# Mutating a nanobody against a STAS domain-containing protein

The target was a STAS domain-containing protein from Oxalobacteraceae, possibly a single domain of it.

Target sequence: MCDTKQGVRLHLTLAQGDLILEGLAELPFKQVFELIGKLHHQAVEADGGQVAFVLSHAQLRLVLAALGELPFNRVQRLLHTLHGQIEAWRKLADAGETSLSEN

Starting nanobody, numbered sequentially along the chain: QVQLQESGGGLVEAGGSLRLSCLGSGLTSSILATGWFRQAPGKEREFVASISSRSGKTNYADSVKGRFTISRDNAKNTVYLQMSSLKPEDTAVYYCAGIRRGSPSVWGQGTQVTVSS

The two are predicted to dock like this:
């Protein structure tokens, strides 16, 4: 089945992915264990020190909640990076829905 | 590399107690959190309890709250599950699992807990 909703694509370093994992480890495993496995699987495909993490909206909410479990000084730069990528993704989605193709 | 080994399972009467141990070996500093899962015959594996390596924060499944306690002894690289007020529905194979930095989660081999009426 083709699913046109692919979720949010994030481009992060392995170190940023590890920080997300550290935050997820503070939450109940029931809620996060499947996501942790997904993140590890996607990290195997790192290219040039970057990993493309593809997350559903629910998974993104878990990531943001997870980062809230860590001291702010450790996560502030990553939160800024995530915010920028989410905003860029939203703008591209909006532009794709309202723009006309040009020949 | 990390290995986890469970021990402490066995046969116990309803209302009784058992303590399970999850001994870690190898690069245990890579473990971010350790948890217990259980699987009864014919059922899906379910979460039981977890403990964070950094904060010590614990989490429990609703079905075990108030009866089970997870704890950690860093000097022995061991995570414990103290089970009290055991019921026949707690009968299962219990697995410990570790979430690791930079590597896939690691699982123990499991230990059988059988609670008789």
């Amino acid at each position: 089945m083709c699913d046109t909703k692919q979720g949010v694509r994030l481009h992060l370093t392995l170190a940023q992915g590890d920080l997300i994992l550290e935050g997820l480890a503070e939450l109940p495993f029931k809620q996060v264990f499947e996501l942790i496995g997904k993140l590890h699987h996607q990290a195997v495909e790192a290219d040039g020190g970057q990993v493309a993490f593809v997350l559903s909206h629910a998974q993104l909410r878990l990531v943001l909640a997870a980062l809230g479990e860590l001291p702010f000084n450790r996560v502030q730069r990553l939160l800024h990076t995530l915010h920028g990528q989410i905003e860029a993704w939203r703008k591209l989605a909006d532009a794709g829905e309202t723009s006309l193709s040009e020949n | 590399q990390v290995q986890l080994q469970e021990s402490g399972g066995g046969l116990v009467e309803a209302g009784g107690s058992l303590r399970l141990s999850c001994l870690g070996s190898g690069l245990t500093s890579s473990i971010l959190a350790t948890g217990w899962f259980r699987q009864a015959p014919g059922k899906e594996r379910e979460f039981v309890a977890s403990i964070s390596s950094r904060s010590g924060k614990t989490n429990y499944a609703d079905s075990v709250k108030g009866r089970f306690t997870i704890s950690r002894d860093n000097a022995k690289n061991t995570v414990y599950l103290q089970m009290s007020s055991l019921k026949p529905e707690d009968t299962a194979v219990y697995y410990c699992a570790g979430i690791r930095r930079g590597s896939p989660s690691v699982w123990g081999q499991g230990t059988q807990v059988t609670v008789s009426s």

All structures and binding outcomes described here were computed, and none was measured in an assay.

## Candidate 1: A97D

Ala97, at the base of the binder's CDR3, only grazed the target's Phe29 and Phe33. A97D was predicted to make the nanobody a much looser binder than the starting design. The variant had no reliable docked pose. A carboxylate beside these aromatic rings would probably give up water without finding a polar partner.

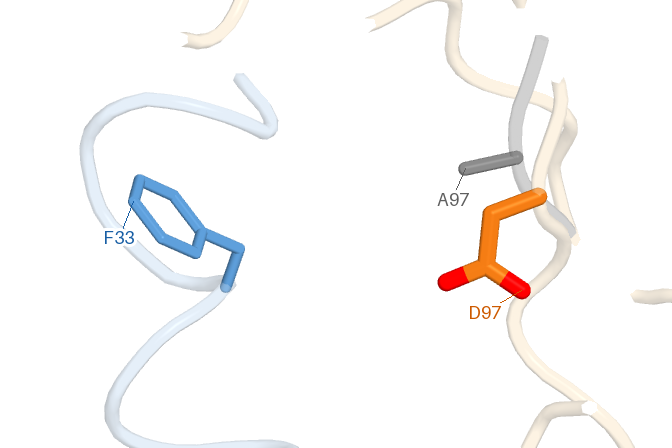
A97D near the target's Phe33, with the old side chain in gray, the new one in orange and target residues in blue. Dashes in these pictures mark polar contacts in a single prediction; a bond that most other predictions lack is treated as absent in the text.

## Candidate 2: R101D

The binder's Arg101, in CDR3, lay against the target's Asp18 and formed a salt bridge with Glu22. R101D greatly weakened predicted binding, and the complex could not be modelled with confidence. Charge reversal is the likely cause, since it would put an acid against an already acidic stretch of helix.

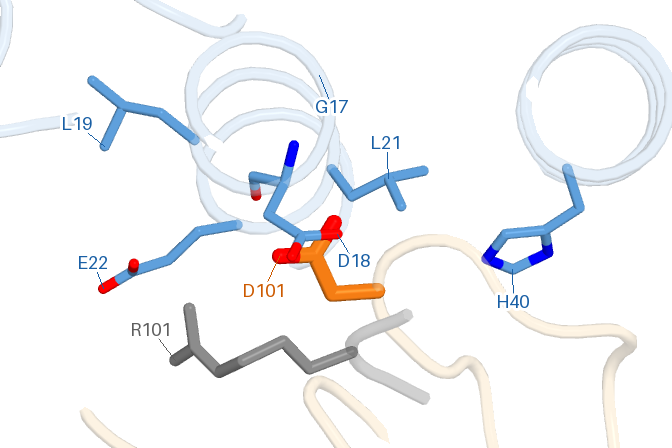
R101D laid onto the earlier design's pose, with target residues including Asp18, Leu21 and Glu22.

## Candidate 3: R100Y and S103N

Arg100 and Ser103 in CDR3 each hydrogen bonded through their backbone to the target's His40. When R100Y and S103N were introduced together, predicted binding declined sharply. No convincing pose emerged. Backbone bonds can survive a change of side chain, so the loop may have changed shape, but neither mutation could be singled out.

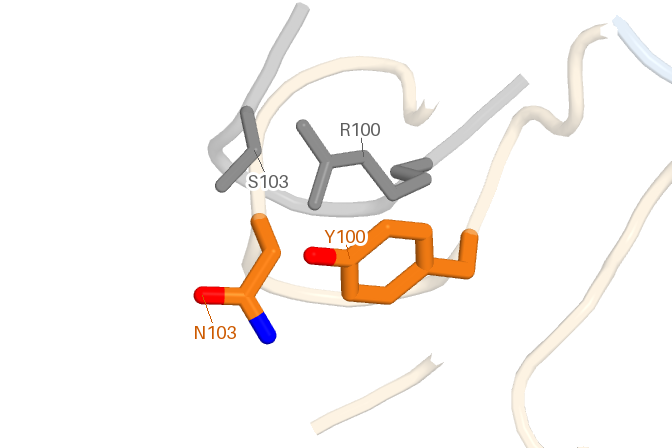
R100Y and S103N, with no target residue close enough to be drawn.

## Candidate 4: S52R

Ser52 in the binder's CDR2 hydrogen bonded to the target's Glu26. The prediction for S52R was a large loss of binding, with no dependable placement on the target. Arginine might seem a natural partner for glutamate, but the binder's Arg54 and Ser55 already engaged Glu26, and there was probably little room for a long side chain.

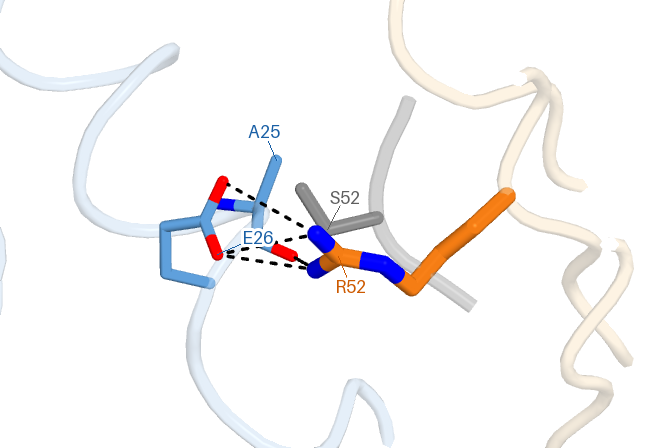
S52R beside the target's Ala25 and Glu26.

## Candidate 5: S103W

S103W replaced the CDR3 serine whose backbone bonded to the target's His40. Predicted affinity was neither appreciably raised nor lowered, and the mutation was not kept.

The tryptophan rested against the target's Gly17, Leu21, Leu39, His40 and Ala43 and hydrogen bonded to Asp18. The binder's Ile99 also reached Leu21 and Ala25, and its Pro104 met His40. Losing the backbone bond to His40 may have offset these gains, though the contacts alone did not explain why so much added packing achieved so little.

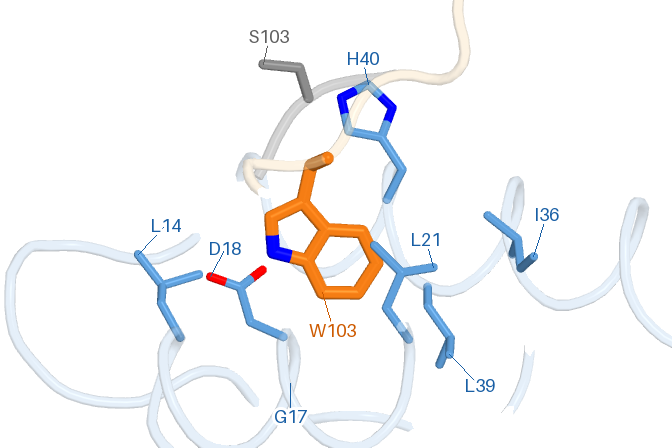
S103W among target residues including Gly17, Asp18, Leu21, Leu39 and His40.

## Candidate 6: A33M

Ala33 in the binder's CDR1 sat against the target's Ala25 and Phe29. The A33M variant showed poorer predicted binding. Methionine touched the same residues, while the binder's framework Phe37 lost contact with the target's Phe33. Alanine apparently filled the space already, and the extra bulk may have eased the surfaces apart.

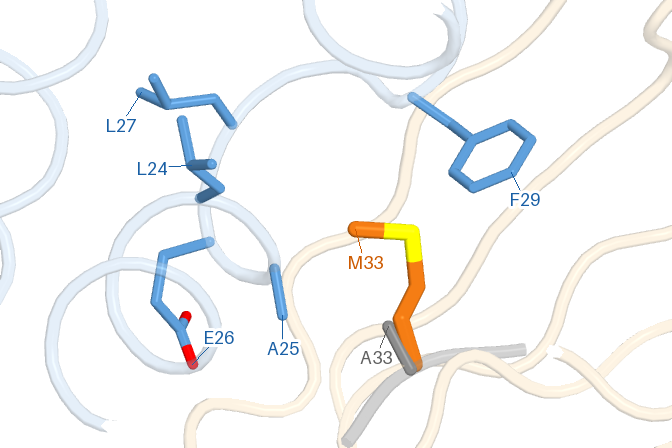
A33M with target residues including Ala25, Leu27 and Phe29.

## Candidate 7: R100S

R100S changed the CDR3 arginine whose main chain bonded to the target's His40. It was predicted to make a looser binder than the best design so far, still the starting one. Ser100 lacked that bond and merely brushed the target's Leu21. Arginine may have helped hold the loop in shape, or its charge may have suited the acidic surface nearby.

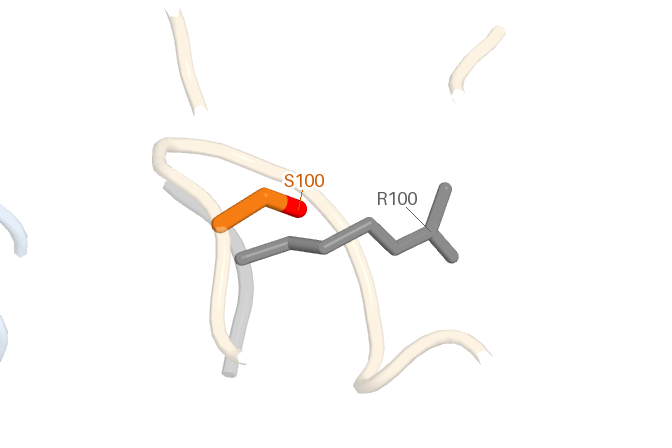
R100S, with no target residue near enough to be shown.

## Candidate 8: I99Y

The binder's Ile99, in CDR3, nestled against the target's Phe29, Phe33 and Ile36. I99Y severely weakened computed binding and left no trustworthy pose. This hydrophobic patch seemed to suit a compact aliphatic side chain, whereas tyrosine would need room for a rigid ring and a partner for its hydroxyl.

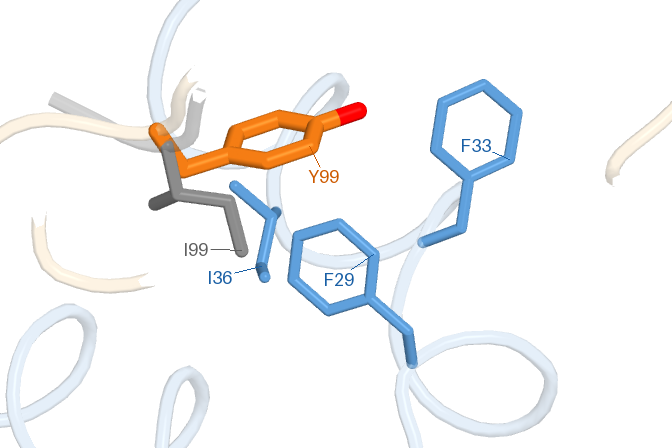
I99Y against the target's Phe29, Phe33 and Ile36.

## Candidate 9: G35N and S50T

The binder's Gly35 in CDR1 lightly touched the target's Phe29, and Ser50 in CDR2 leaned on the same ring. With G35N and S50T introduced, predicted binding fell steeply, and the docking became uncertain. Either a side chain in place of glycine or a branch at position 50 could have crowded Phe29, and their effects could not be separated.

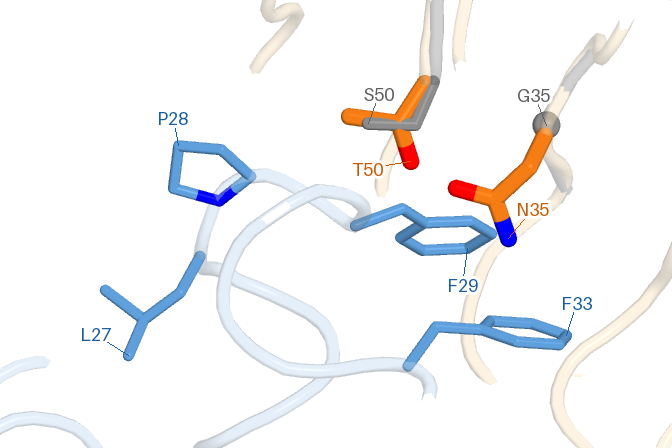
G35N and S50T laid onto the earlier design's pose, with the target's Leu27, Pro28, Phe29 and Phe33.

## Candidate 10: S55N

Ser55 in CDR2 hydrogen bonded to the target's Glu26. The computed result for S55N was a large loss, with no well-defined complex. Asparagine can also donate a hydrogen bond, but its donor sits farther from the backbone and may not have fitted where the short hydroxyl did.

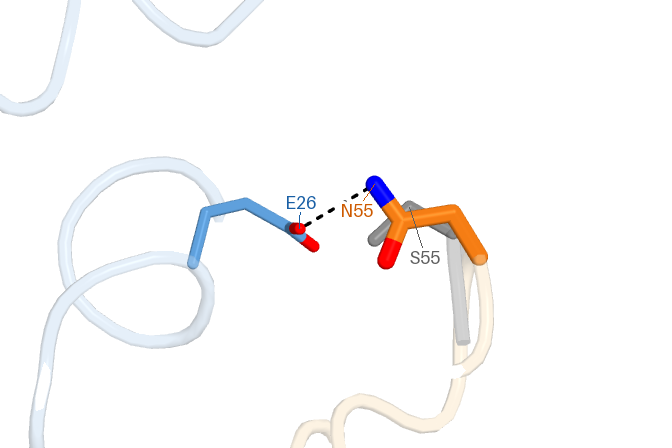
S55N next to the target's Glu26.

## Candidate 11: S50N

S50N altered the CDR2 serine that lay against the target's Phe29. It raised predicted affinity substantially, and the variant became the best design so far.

Asn50 kept the packing and added hydrogen bonds to the backbone of the target's Leu27 and Phe29, where a loop runs into a helix. Nearby, the binder's Phe47 gained contact with Pro28, and its Asn59 bonded to the backbone of Glu26. The amide probably had the reach to satisfy main-chain groups that serine could not, seating the neighbouring residues more closely as well.

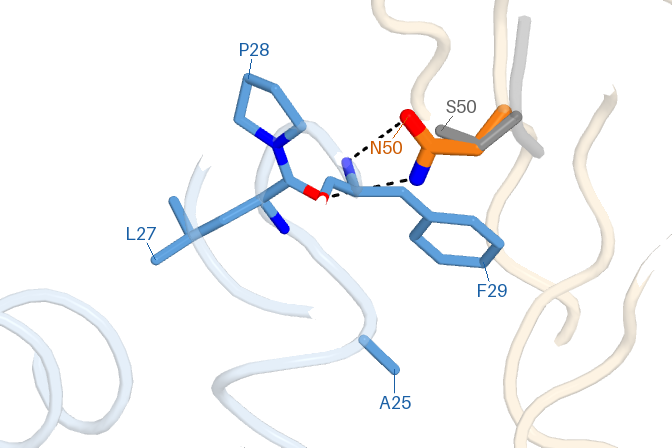
S50N with the target's Ala25, Leu27, Pro28 and Phe29.

## Candidate 12: S55D and A97L

In the design carrying Asn50, the binder's Ser55 bonded to the target's Glu26 and its Ala97 rested on Phe33. The variant with S55D and A97L showed poorer predicted binding and was set aside.

Asp55 put a negative charge beside Glu26 in place of the hydrogen bond. Leu97 reached both Phe29 and Phe33, but the binder's Ile99 and Ser105 lost Phe33, and Asn50 lost its bond to the Phe29 backbone. Repulsion, crowding by leucine, or both could have been responsible.

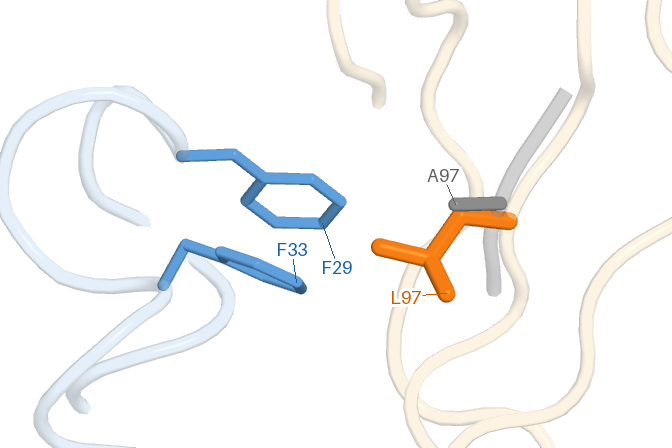
A97L beside the target's Phe29 and Phe33.

## Candidate 13: S52T and S103R

The binder's Ser52 bonded to the target's Glu26, and the backbone of Ser103 to His40. Together, S52T and S103R were predicted to give a far looser binder than the best design so far.

Thr52 touched Glu26 without a hydrogen bond, and Arg103 scarcely reached His40. The binder's Leu32 gained contact with Ala25, but Phe47 lost Pro28, and the bonds from Asn50 to Leu27 and from Asn59 to Glu26 disappeared. Much of what came with S50N was thus undone. Threonine's methyl group may have displaced CDR2, although Arg103 could also have contributed.

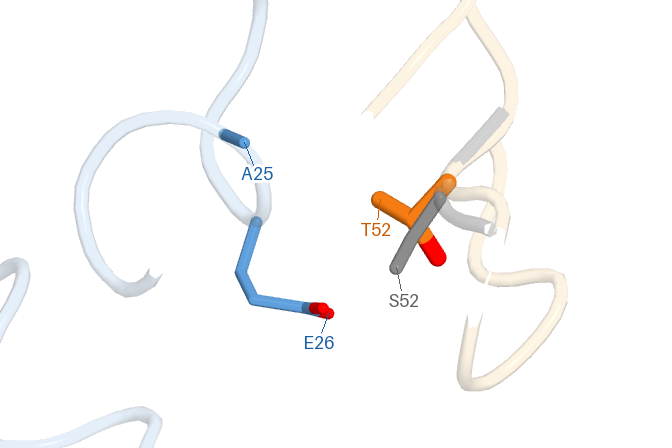
S52T near the target's Ala25 and Glu26.

## Candidate 14: S55T and A97V

S55T changed a CDR2 serine bonded to the target's Glu26, and A97V changed the CDR3 alanine against Phe33. The pair strengthened predicted binding, and both mutations joined S50N in the best design so far.

Thr55 retained the hydrogen bond and added packing against Glu26. Val97 contacted Phe29 and Phe33 without the losses seen in the leucine-containing candidate. Each plausibly added a little bulk while preserving the chemistry of its site, but the gain could not be assigned to either alone.

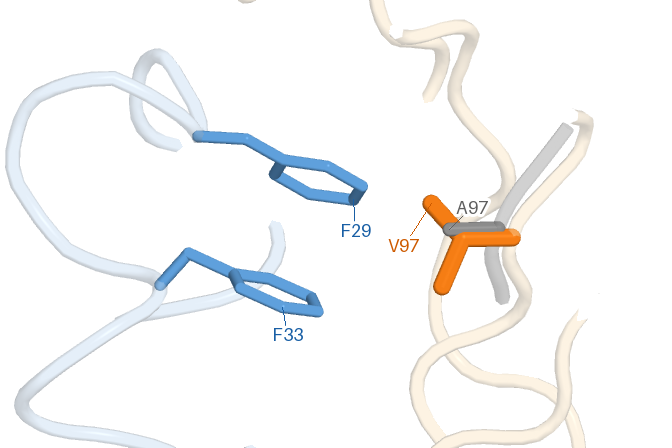
A97V against the target's Phe29 and Phe33.

## Candidate 15: G102A

Gly102 in CDR3 hydrogen bonded through its backbone to the target's Asp18. When G102A was introduced, predicted binding held roughly steady, and glycine was retained. Ala102 made the same bond, suggesting that the loop accommodated a methyl group but gained nothing from it.

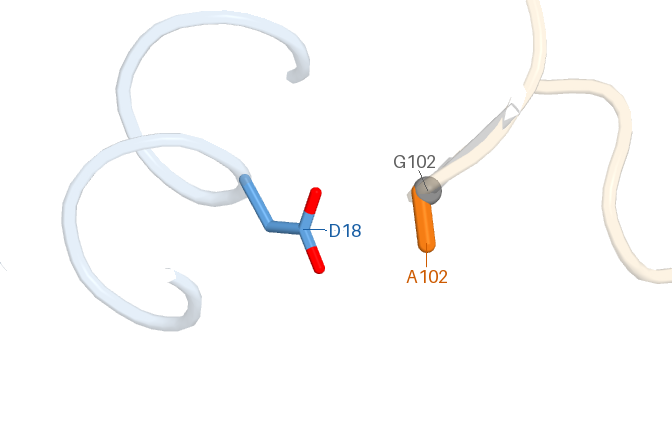
G102A beside the target's Asp18.

## Candidate 16: N50S

The binder's Asn50 bonded to the backbone of the target's Leu27 and Phe29 and lay against Phe29. The prediction for N50S, which restored the original residue, was a large loss. Serine kept the packing but made no such bonds. This supported the inference that the amide's hydrogen bonds mattered, even with Thr55 and Val97 present.

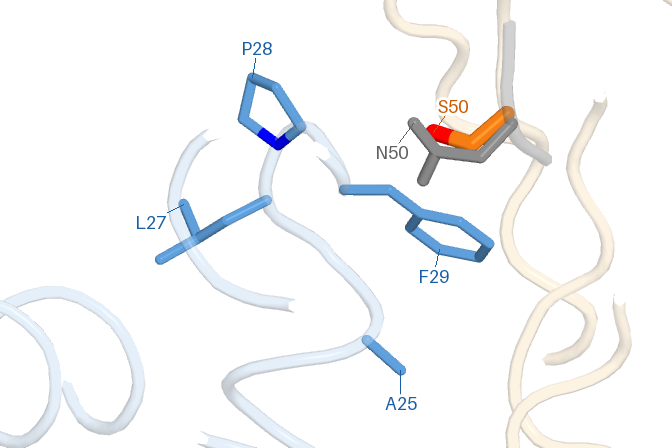
N50S with the target's Ala25, Leu27, Pro28 and Phe29.

## Candidate 17: N50L and G102H

N50L replaced the binder's amide bonded to the target's Leu27 and Phe29, and G102H the glycine bonded to Asp18. Predicted affinity was greatly lowered, and no credible pose was found. Leucine is similar in size to asparagine but cannot make its side-chain hydrogen bonds. That may have been enough, though histidine could also have disturbed CDR3.

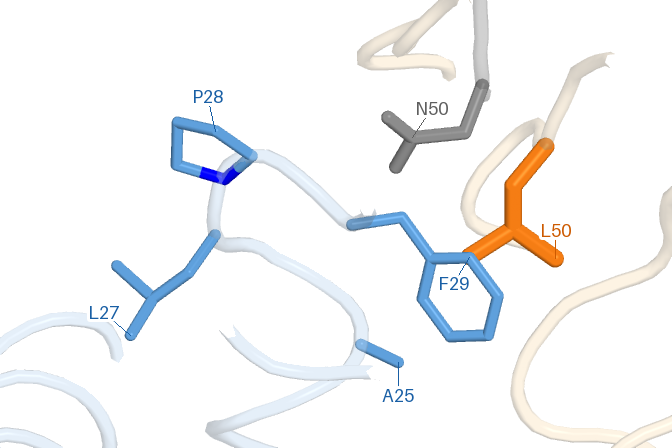
N50L near the target's Ala25, Leu27, Pro28 and Phe29.

## The final design and what the target wants

The best design overall was candidate 14, carrying S50N, S55T and A97V. It had a confidently modelled interface and was predicted to bind far better than the starting nanobody.

Final sequence: QVQLQESGGGLVEAGGSLRLSCLGSGLTSSILATGWFRQAPGKEREFVANISSRTGKTNYADSVKGRFTISRDNAKNTVYLQMSSLKPEDTAVYYCVGIRRGSPSVWGQGTQVTVSS

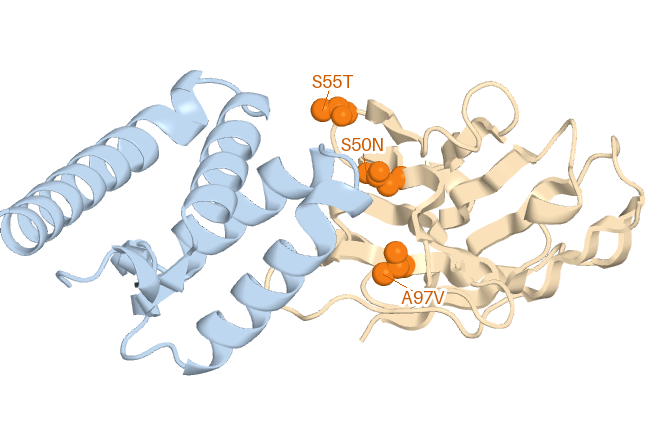
The final complex, with the target in pale blue, the binder in pale orange and the side chains that differ from the start as orange spheres.

The predictions favored a close hydrophobic fit around the target's Phe29, Phe33 and Ile36. The binder supplied it with Ala33, Val97 and Ile99, supported by framework Phe37, Phe47 and Trp107. Methionine at 33, aspartate at 97 and tyrosine at 99 were all disfavored.

Beside that patch, the clearest preference was for asparagine at binder position 50, able to bond to the backbone of the target's Leu27 and Phe29. The target's Glu26 was best served by short hydroxyl side chains, serine at 52 and threonine or serine at 55. Arginine at 52 and asparagine at 55 fared badly. The binder's Arg54 and Lys57, which were never varied, formed salt bridges with the acidic surface of Glu22, Glu26 and Glu69.

In CDR3, the predictions favored keeping arginine at 100 and 101, although the final model no longer showed Arg100 bonding to the target's His40 or Arg101 bridging to Glu22. The backbone of Gly102 and Ser103 held the target's Asp18 and His40, and alanine at 102 or tryptophan at 103 was tolerated without benefit. Overall, they argued against adding acids near the target's carboxylates, forcing bulk into the aromatic core, or giving up hydrogen bonds to the target's backbone.